Biochemist: The target is a phytanoyl-CoA dioxygenase family protein from Gammaproteobacteria.

Target sequence: MSKDQLGQNGITGPFDLADRSVAGALSEVVLRLNASKKDDRHVNPELVDRHRDFTVIRKVFSDANLQSATTTSFGAGLLLWRSTFIVKDVHSREASWQHSRLFENGDAPLDIYNGDNHFTVLLAVSGMGFAYIRGSHLPIEGFDRAGLERHVGGFPDSVQEREREMTFEPGQFALFHSSLLHRNQPILRADPPGILMVGRLVRDGTKIPDRFLSPGTVLRLG

Starting minibinder: MKNEKQTFIVEVDGVEEEMNYDKLLDALEWLVENGYIIQADARDFINGAEELDADVDGVKVIIREA

Modelled complex:
Amino acid sequence: MSKDQLGQNGITGPFDLADRSVAGALSEVVLRLNASKKDDRHVNPELVDRHRDFTVIRKVFSDANLQSATTTSFGAGLLLWRSTFIVKDVHSREASWQHSRLFENGDAPLDIYNGDNHFTVLLAVSGMGFAYIRGSHLPIEGFDRAGLERHVGGFPDSVQEREREMTFEPGQFALFHSSLLHRNQPILRADPPGILMVGRLVRDGTKIPDRFLSPGTVLRLG
Amino acid sequence: MKNEKQTFIVEVDGVEEEMNYDKLLDALEWLVENGYIIQADARDFINGAEELDADVDGVKVIIREA
Repeated sequence: MSKDQLGQNGITGPFDLADRSVAGALSEVVLRLNASKKDDRHVNPELVDRHRDFTVIRKVFSDANLQSATTTSFGAGLLLWRSTFIVKDVHSREASWQHSRLFENGDAPLDIYNGDNHFTVLLAVSGMGFAYIRGSHLPIEGFDRAGLERHVGGFPDSVQEREREMTFEPGQFALFHSSLLHRNQPILRADPPGILMVGRLVRDGTKIPDRFLSPGTVLRLG
Repeated sequence: MKNEKQTFIVEVDGVEEEMNYDKLLDALEWLVENGYIIQADARDFINGAEELDADVDGVKVIIREA
């Protein structure tokens, strides 16, 4: 496998965690946290940044294979500043195309969307299909990025030809530039639900809003 | 430009929820992941648009400052 796969495609993997059995313990914790949602509204805050207080979640980011893959792919000196979980079932709506989390200009860390500074770890807890547009972390000649982000319906043929899929087994992870266009695939099985962990990484020295500077939210990899 | 000093109203299918900035960011991510909005509209709102107004497959989403 070429070390240049990440640079050309915007994504590399899948890789195995050194301890893949952690996926089972994660699933148990995530399903309990997901079930604590008070209503069926917009977001379950119990799924955000729980690496702060759940050792099993935090251990993912100290896994030897994950640390080695992130160092090889992105270099040393990475900080985890956000973790979330995606939980979907057969009734979940199909995801929209997306890239890294949006932040306000001004004192927001918009510079983390400059593809050299912000990266994502995507770990399958129970597995989910993942589609991406190969190379979309970089400009695509002849197409403006806003057009790619505003996609509703089909892409032009020349962009459609770049669409790729990756599937993960529990305990496998992929690494990608956070500006990569991607979407999680629908879940076609009734049980178990699809569960992914998302870890957001930045290079050391990146400005992170004050709300992320408390102990336990920001973790150094390596 | 939206920021952490503001409060927001997020309405999905007629059900409103008031949120601070941090919850709004999480809600926007969730709405995109679940196909209720497209990310470009979420970005436009954060960057200064007065309102997000979307209707994907009959589910109306309106987001505005409180």

Structural biologist: All structures and binding outcomes here are computed predictions; none is a measurement.

Biochemist: Round one changes the binder by E4I+E17N+V32L. Loop residue E4 has no stable partner, strand residue E17 touches target H42, and V32 in helix 1 rests on target Q98 while pairing backbones with target S96.

Structural biologist: It ranks far higher and becomes the current lead. L32 keeps both interactions, I4 reaches target P109, and N17 only grazes the target. Binder Y21 gains target F212, and binder V12 and W30 gain target R41, although binder D22 loses its salt bridge to target R211. Extra nonpolar packing may explain the gain, but no single swap can be credited.

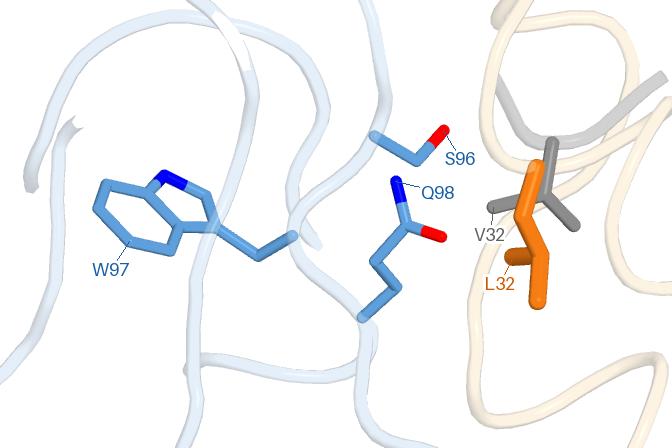
V32L beside target S96, W97 and Q98, with the old side chain gray, the new one orange and target residues blue. In every panel, a dashed line is a polar contact in that particular model; the text counts only contacts that most of the models share.

Biochemist: What about L25F+E29Q+I38K? In helix 1, L25 touches target Y113 and E29 forms a salt bridge with target R200; loop residue I38 lies against target R150.

Structural biologist: It ranks about level, so the current lead stays. F25 spreads across target L102, F103, L110 and Y113, Q29 hydrogen-bonds to R200, and K38 to R150's backbone. A broader footprint brings no net benefit here.

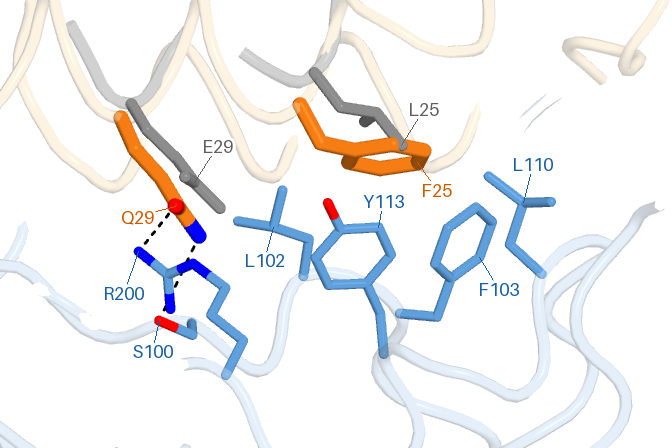
L25F and E29Q with target L102, F103, Y113 and R200.

Biochemist: And I4L+K5R+L25I+A27M? I4 touches target P109 and L25 target Y113; K5 and A27 lack steady partners.

Structural biologist: These are predicted to be tolerated, without displacing the current lead. L4 leaves P109, R5 stays free, I25 moves to target L102, and M27 meets target H42 and V43. Gains and losses may cancel.

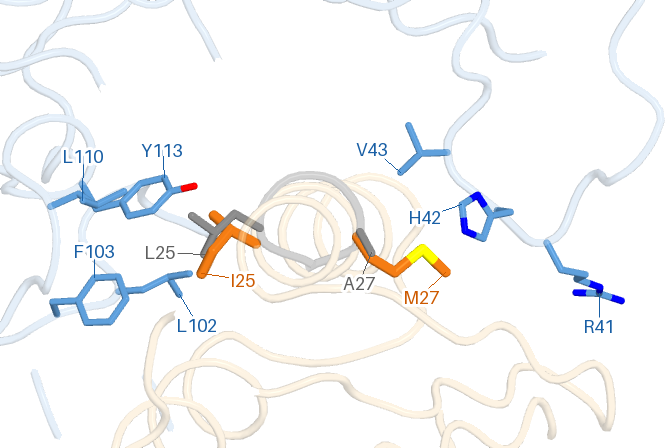
L25I and A27M with target H42, V43, L102 and Y113.

Biochemist: Next is V12Q+E33Y+Q39L+R43W. V12 touches target R41. E33, in helix 1, bonds with target K88, Q98 and N184. In helix 2, Q39 hydrogen-bonds to target H99 and R43 pairs with target E149.

Structural biologist: The set is predicted to weaken binding greatly, and no reliable pose emerges. Three polar anchors become larger or greasier groups, probably leaving their target partners unsatisfied.

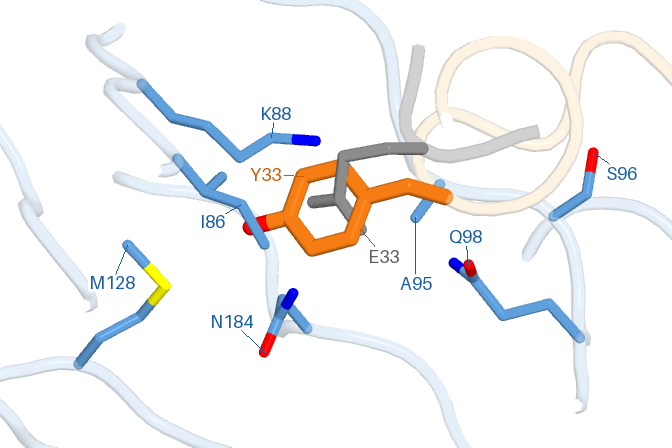
E33Y overlaid on the earlier design's pose, near target K88, Q98 and N184.

Biochemist: How does K5E+D13Q+G35F+Y36I fare? All sit in loops. K5 is free, D13 touches target R41, G35's backbone bonds to target R93 and E94, and Y36 leans on R93.

Structural biologist: It is far inferior by the score, with no dependable placement. Glycine allows close backbone approach and unusual turns, so phenylalanine may obstruct this loop, though that swap is not isolated.

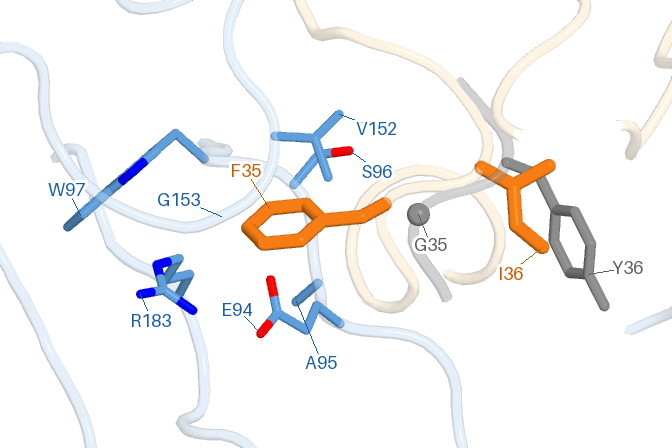
G35F and Y36I overlaid on the earlier design's pose, near target E94, S96 and V152.

Biochemist: Consider I37L+A42T+N47R. Loop residue I37 bonds through its backbone to target S96. In helix 2, A42 grazes target L102 and N47 hydrogen-bonds to that residue's backbone.

Structural biologist: This ranks far lower, and its docking is uncertain. Arginine may be too long to replace N47's bond, or the other swaps may disturb the binder's own packing.

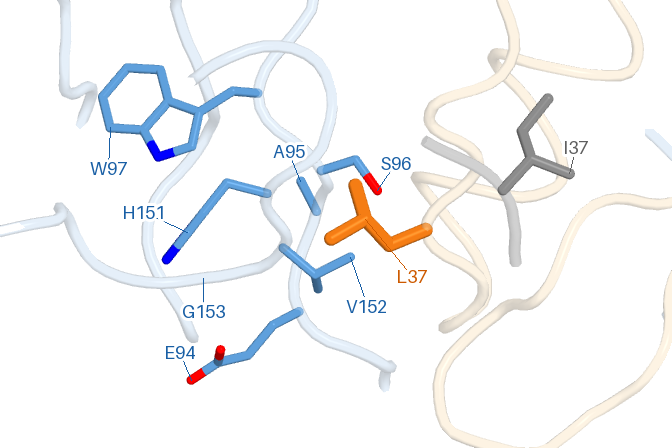
I37L overlaid on the earlier design's pose, near target S96, W97 and V152.

Biochemist: What happens with D22N+I38V+Q39R? Loop residue D22 forms a salt bridge with target R82, I38 touches target R150, and Q39 nestles against target Q98, H99 and E149.

Structural biologist: They are predicted to be highly damaging. The binder shifts: R39 still bonds to H99, V38 meets E149, and N22 trades the salt bridge for hydrogen bonds. Binder L32 loses target S96 and Q98, and binder E33 its backbone bond to target K88. Arginine's bulk may push helix 1 out of register.

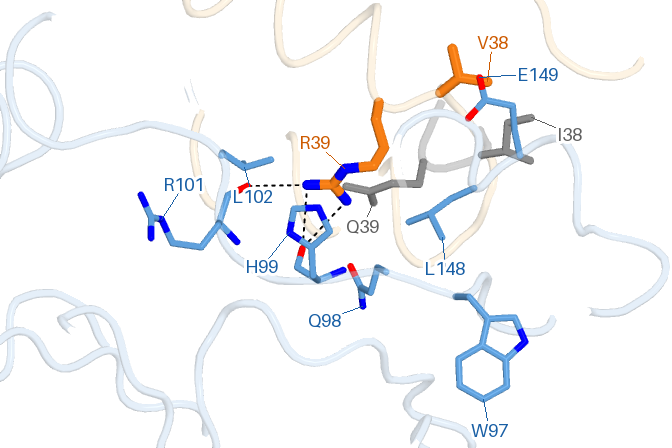
Q39R and I38V with target Q98, H99, R101 and E149.

Biochemist: Take Y21T+Y36F+I46S+N47Y. Loop residue Y21 covers target P109, L110 and F212, and Y36 target R93. In helix 2, I46 touches target L102 and F103, while N47 bonds to L102.

Structural biologist: Predicted binding weakens sharply, leaving no trustworthy pose. Small polar residues at 21 and 46 plausibly uncover two hydrophobic patches.

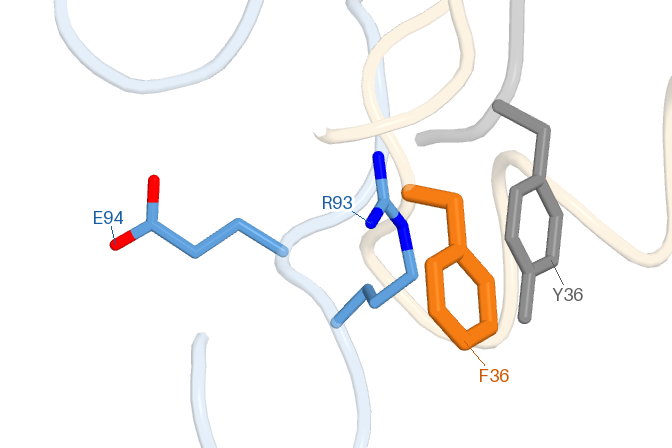
Y36F overlaid on the earlier design's pose, beside target R93 and E94.

Biochemist: And L25M+W30M+L32A+A40S? L25 touches target Y113, W30 spans target D40 to V43, L32 holds target S96 and Q98, and A40, in helix 2, contacts target E149 and R150.

Structural biologist: That ranks lower. In a shifted pose, M25 meets target F103 and F212, M30 slides toward target V48, A32 hardly makes contact, and S40 keeps only R150. Backbone bonds to target R93 and E94 also disappear. Smaller side chains at 30 and 32 may seat the helix less well.

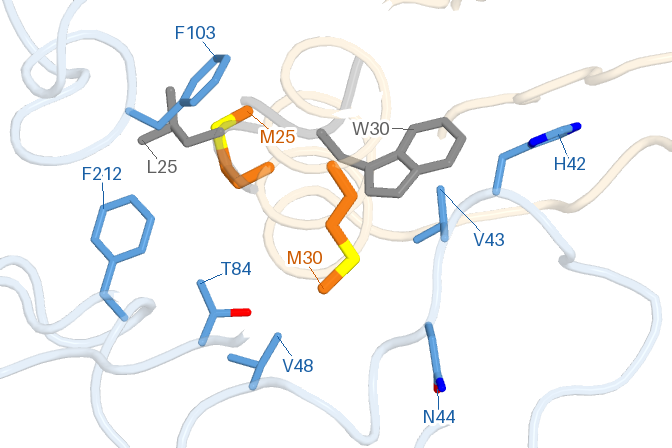
W30M and L25M with target V43, V48, F103 and F212.

Biochemist: What of M1A+I4V+E33I+G35Y? M1 touches target F103 and D107, I4 target P109, E33 the polar site around target K88, and G35 target R93 and E94.

Structural biologist: By the score it is far inferior, with no credible pose. Isoleucine cannot make E33's side-chain hydrogen bonds, and another ring replaces the glycine; either could be responsible.

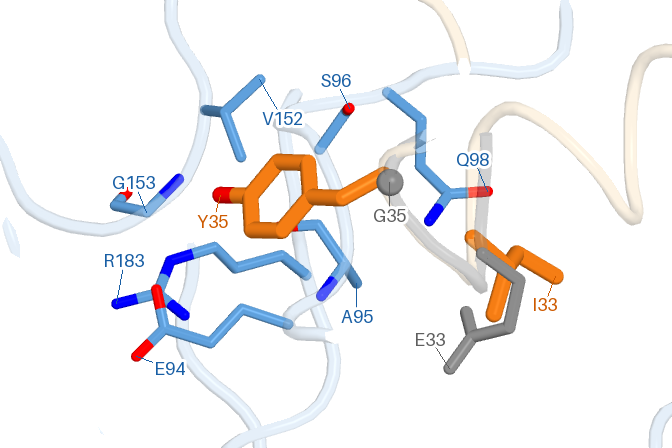
E33I and G35Y overlaid on the earlier design's pose, near target E94, S96 and Q98.

Biochemist: Now K5G+N17V+V56A. K5 is free, N17 skims target D39 and H42, and strand residue V56 bonds through its backbone to target R93.

Structural biologist: The ranking is essentially unchanged, so the current lead stands. G5 stays free and V17 settles against H42. A56 scarcely reaches R93, but binder D57 forms a salt bridge with it, perhaps compensating.

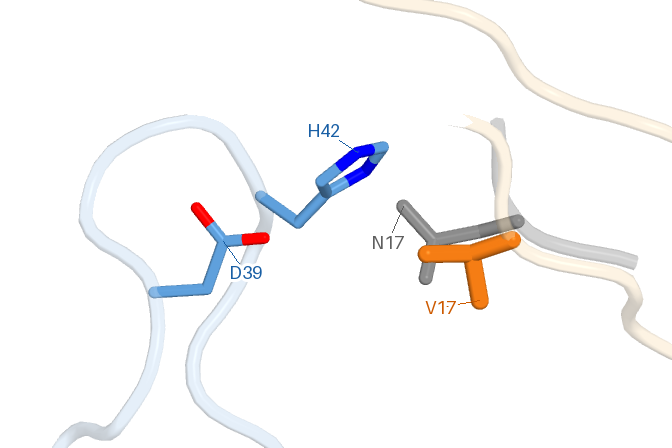
N17V beside target D39 and H42.

Biochemist: How about L32S+I37R+R43L? L32 and I37 both make backbone bonds to target S96, and R43 pairs with target E149.

Structural biologist: The combination is predicted to be severely damaging and cannot be placed with confidence. It removes a salt bridge and makes two hydrophobic residues polar, possibly unsettling the backbone that grips S96.

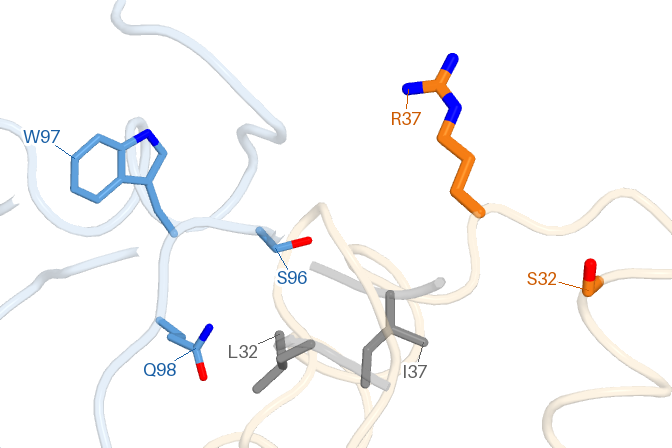
I37R and L32S overlaid on the earlier design's pose, beside target S96, W97 and Q98.

Biochemist: Then M1N+M19Q+N47K+V56Q? M1 touches target F103 and D107, strand residue M19 grazes target H42, N47 bonds to target L102, and V56 to target R93.

Structural biologist: It is inferior by the score. The pose moves, N1 and K47 lack stable partners, Q19 meets target P45, and Q56 only brushes target V152. Losing several peripheral holds together probably matters.

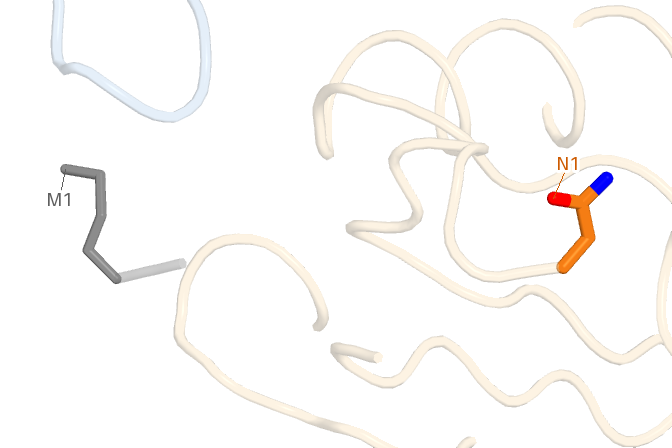
M1N, with the old binder overlaid on the new pose and no target residue near enough to draw.

Biochemist: What about V15Q+D22H+I37N? Strand residue V15 touches target R41, D22 pairs with target R82, and I37 bonds to target S96.

Structural biologist: This ranks much lower. The binder repositions: Q15 meets target H42, H22 bonds to target S214 instead of R82, and N37 barely reaches S96. Binder Q39 loses target Q98 and H99, suggesting that changes around the loop disturb helix 2.

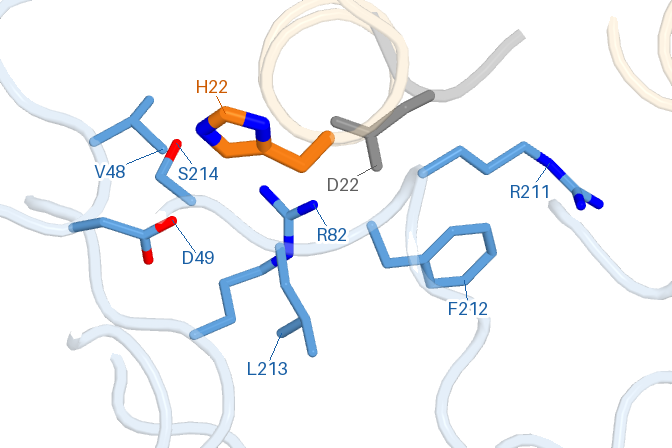
D22H with target R82, F212 and S214.

Biochemist: And M19V+L25F+E29Q+I46M? M19 grazes target H42, L25 touches target Y113, E29 pairs with target R200, and I46 lies on target L102 and F103.

Structural biologist: These are predicted to strengthen binding, and the design becomes the current lead. F25 contacts target S100, L102, Y113 and R200, Q29 hydrogen-bonds to R200, M46 keeps both partners, and V19 makes no steady contact. Binder E33 loses its salt bridge and binder Q39 one hydrogen bond. L25F+E29Q was neutral alongside I38K, so the gain could come from flexible methionine fitting better, from M19V, or from retaining I38; the contacts do not settle it.

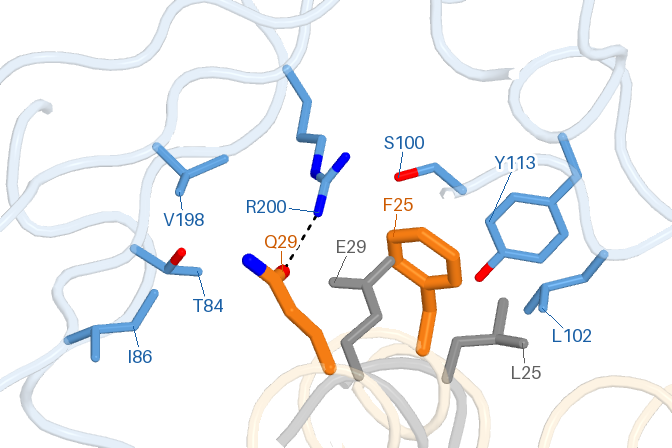
L25F and E29Q with target S100, L102, Y113 and R200.

Biochemist: Which design is best overall?

Structural biologist: That one, carrying E4I+E17N+M19V+L25F+E29Q+V32L+I46M. It ranks far higher than the start, with a confidently predicted interface.

Final sequence: MKNIKQTFIVEVDGVENEVNYDKLFDALQWLLENGYIIQADARDFMNGAEELDADVDGVKVIIREA

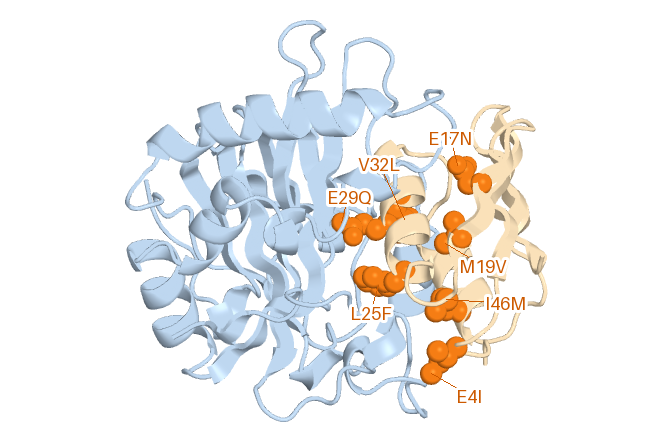
The whole final complex, with the target pale blue, the binder pale orange and side chains that differ from the start as orange spheres.

Biochemist: What does this target want from a binder?

Structural biologist: The predictions favor a snug backbone fit from binder L32 through G35 to I37, along target R93 to S96. Around it, they favor polar anchors: binder E33 at target Q98 and N184, Q39 at target H99, R43 at target E149, N47 at target L102, and D22 near target R82. Binder position 29 accepts glutamate or glutamine opposite target R200.

They also favor sizeable hydrophobic side chains: binder Y21 on target F212, W30 on target R41 to V43, and positions 25 and 46 around target L102. Positions 5 and 17 appear permissive. Avoid rings at 35, small residues at 32, replacing I37, and exchanging the polar anchors for greasy or bulky groups. Because swaps always come in groups, each single-position preference remains an inference.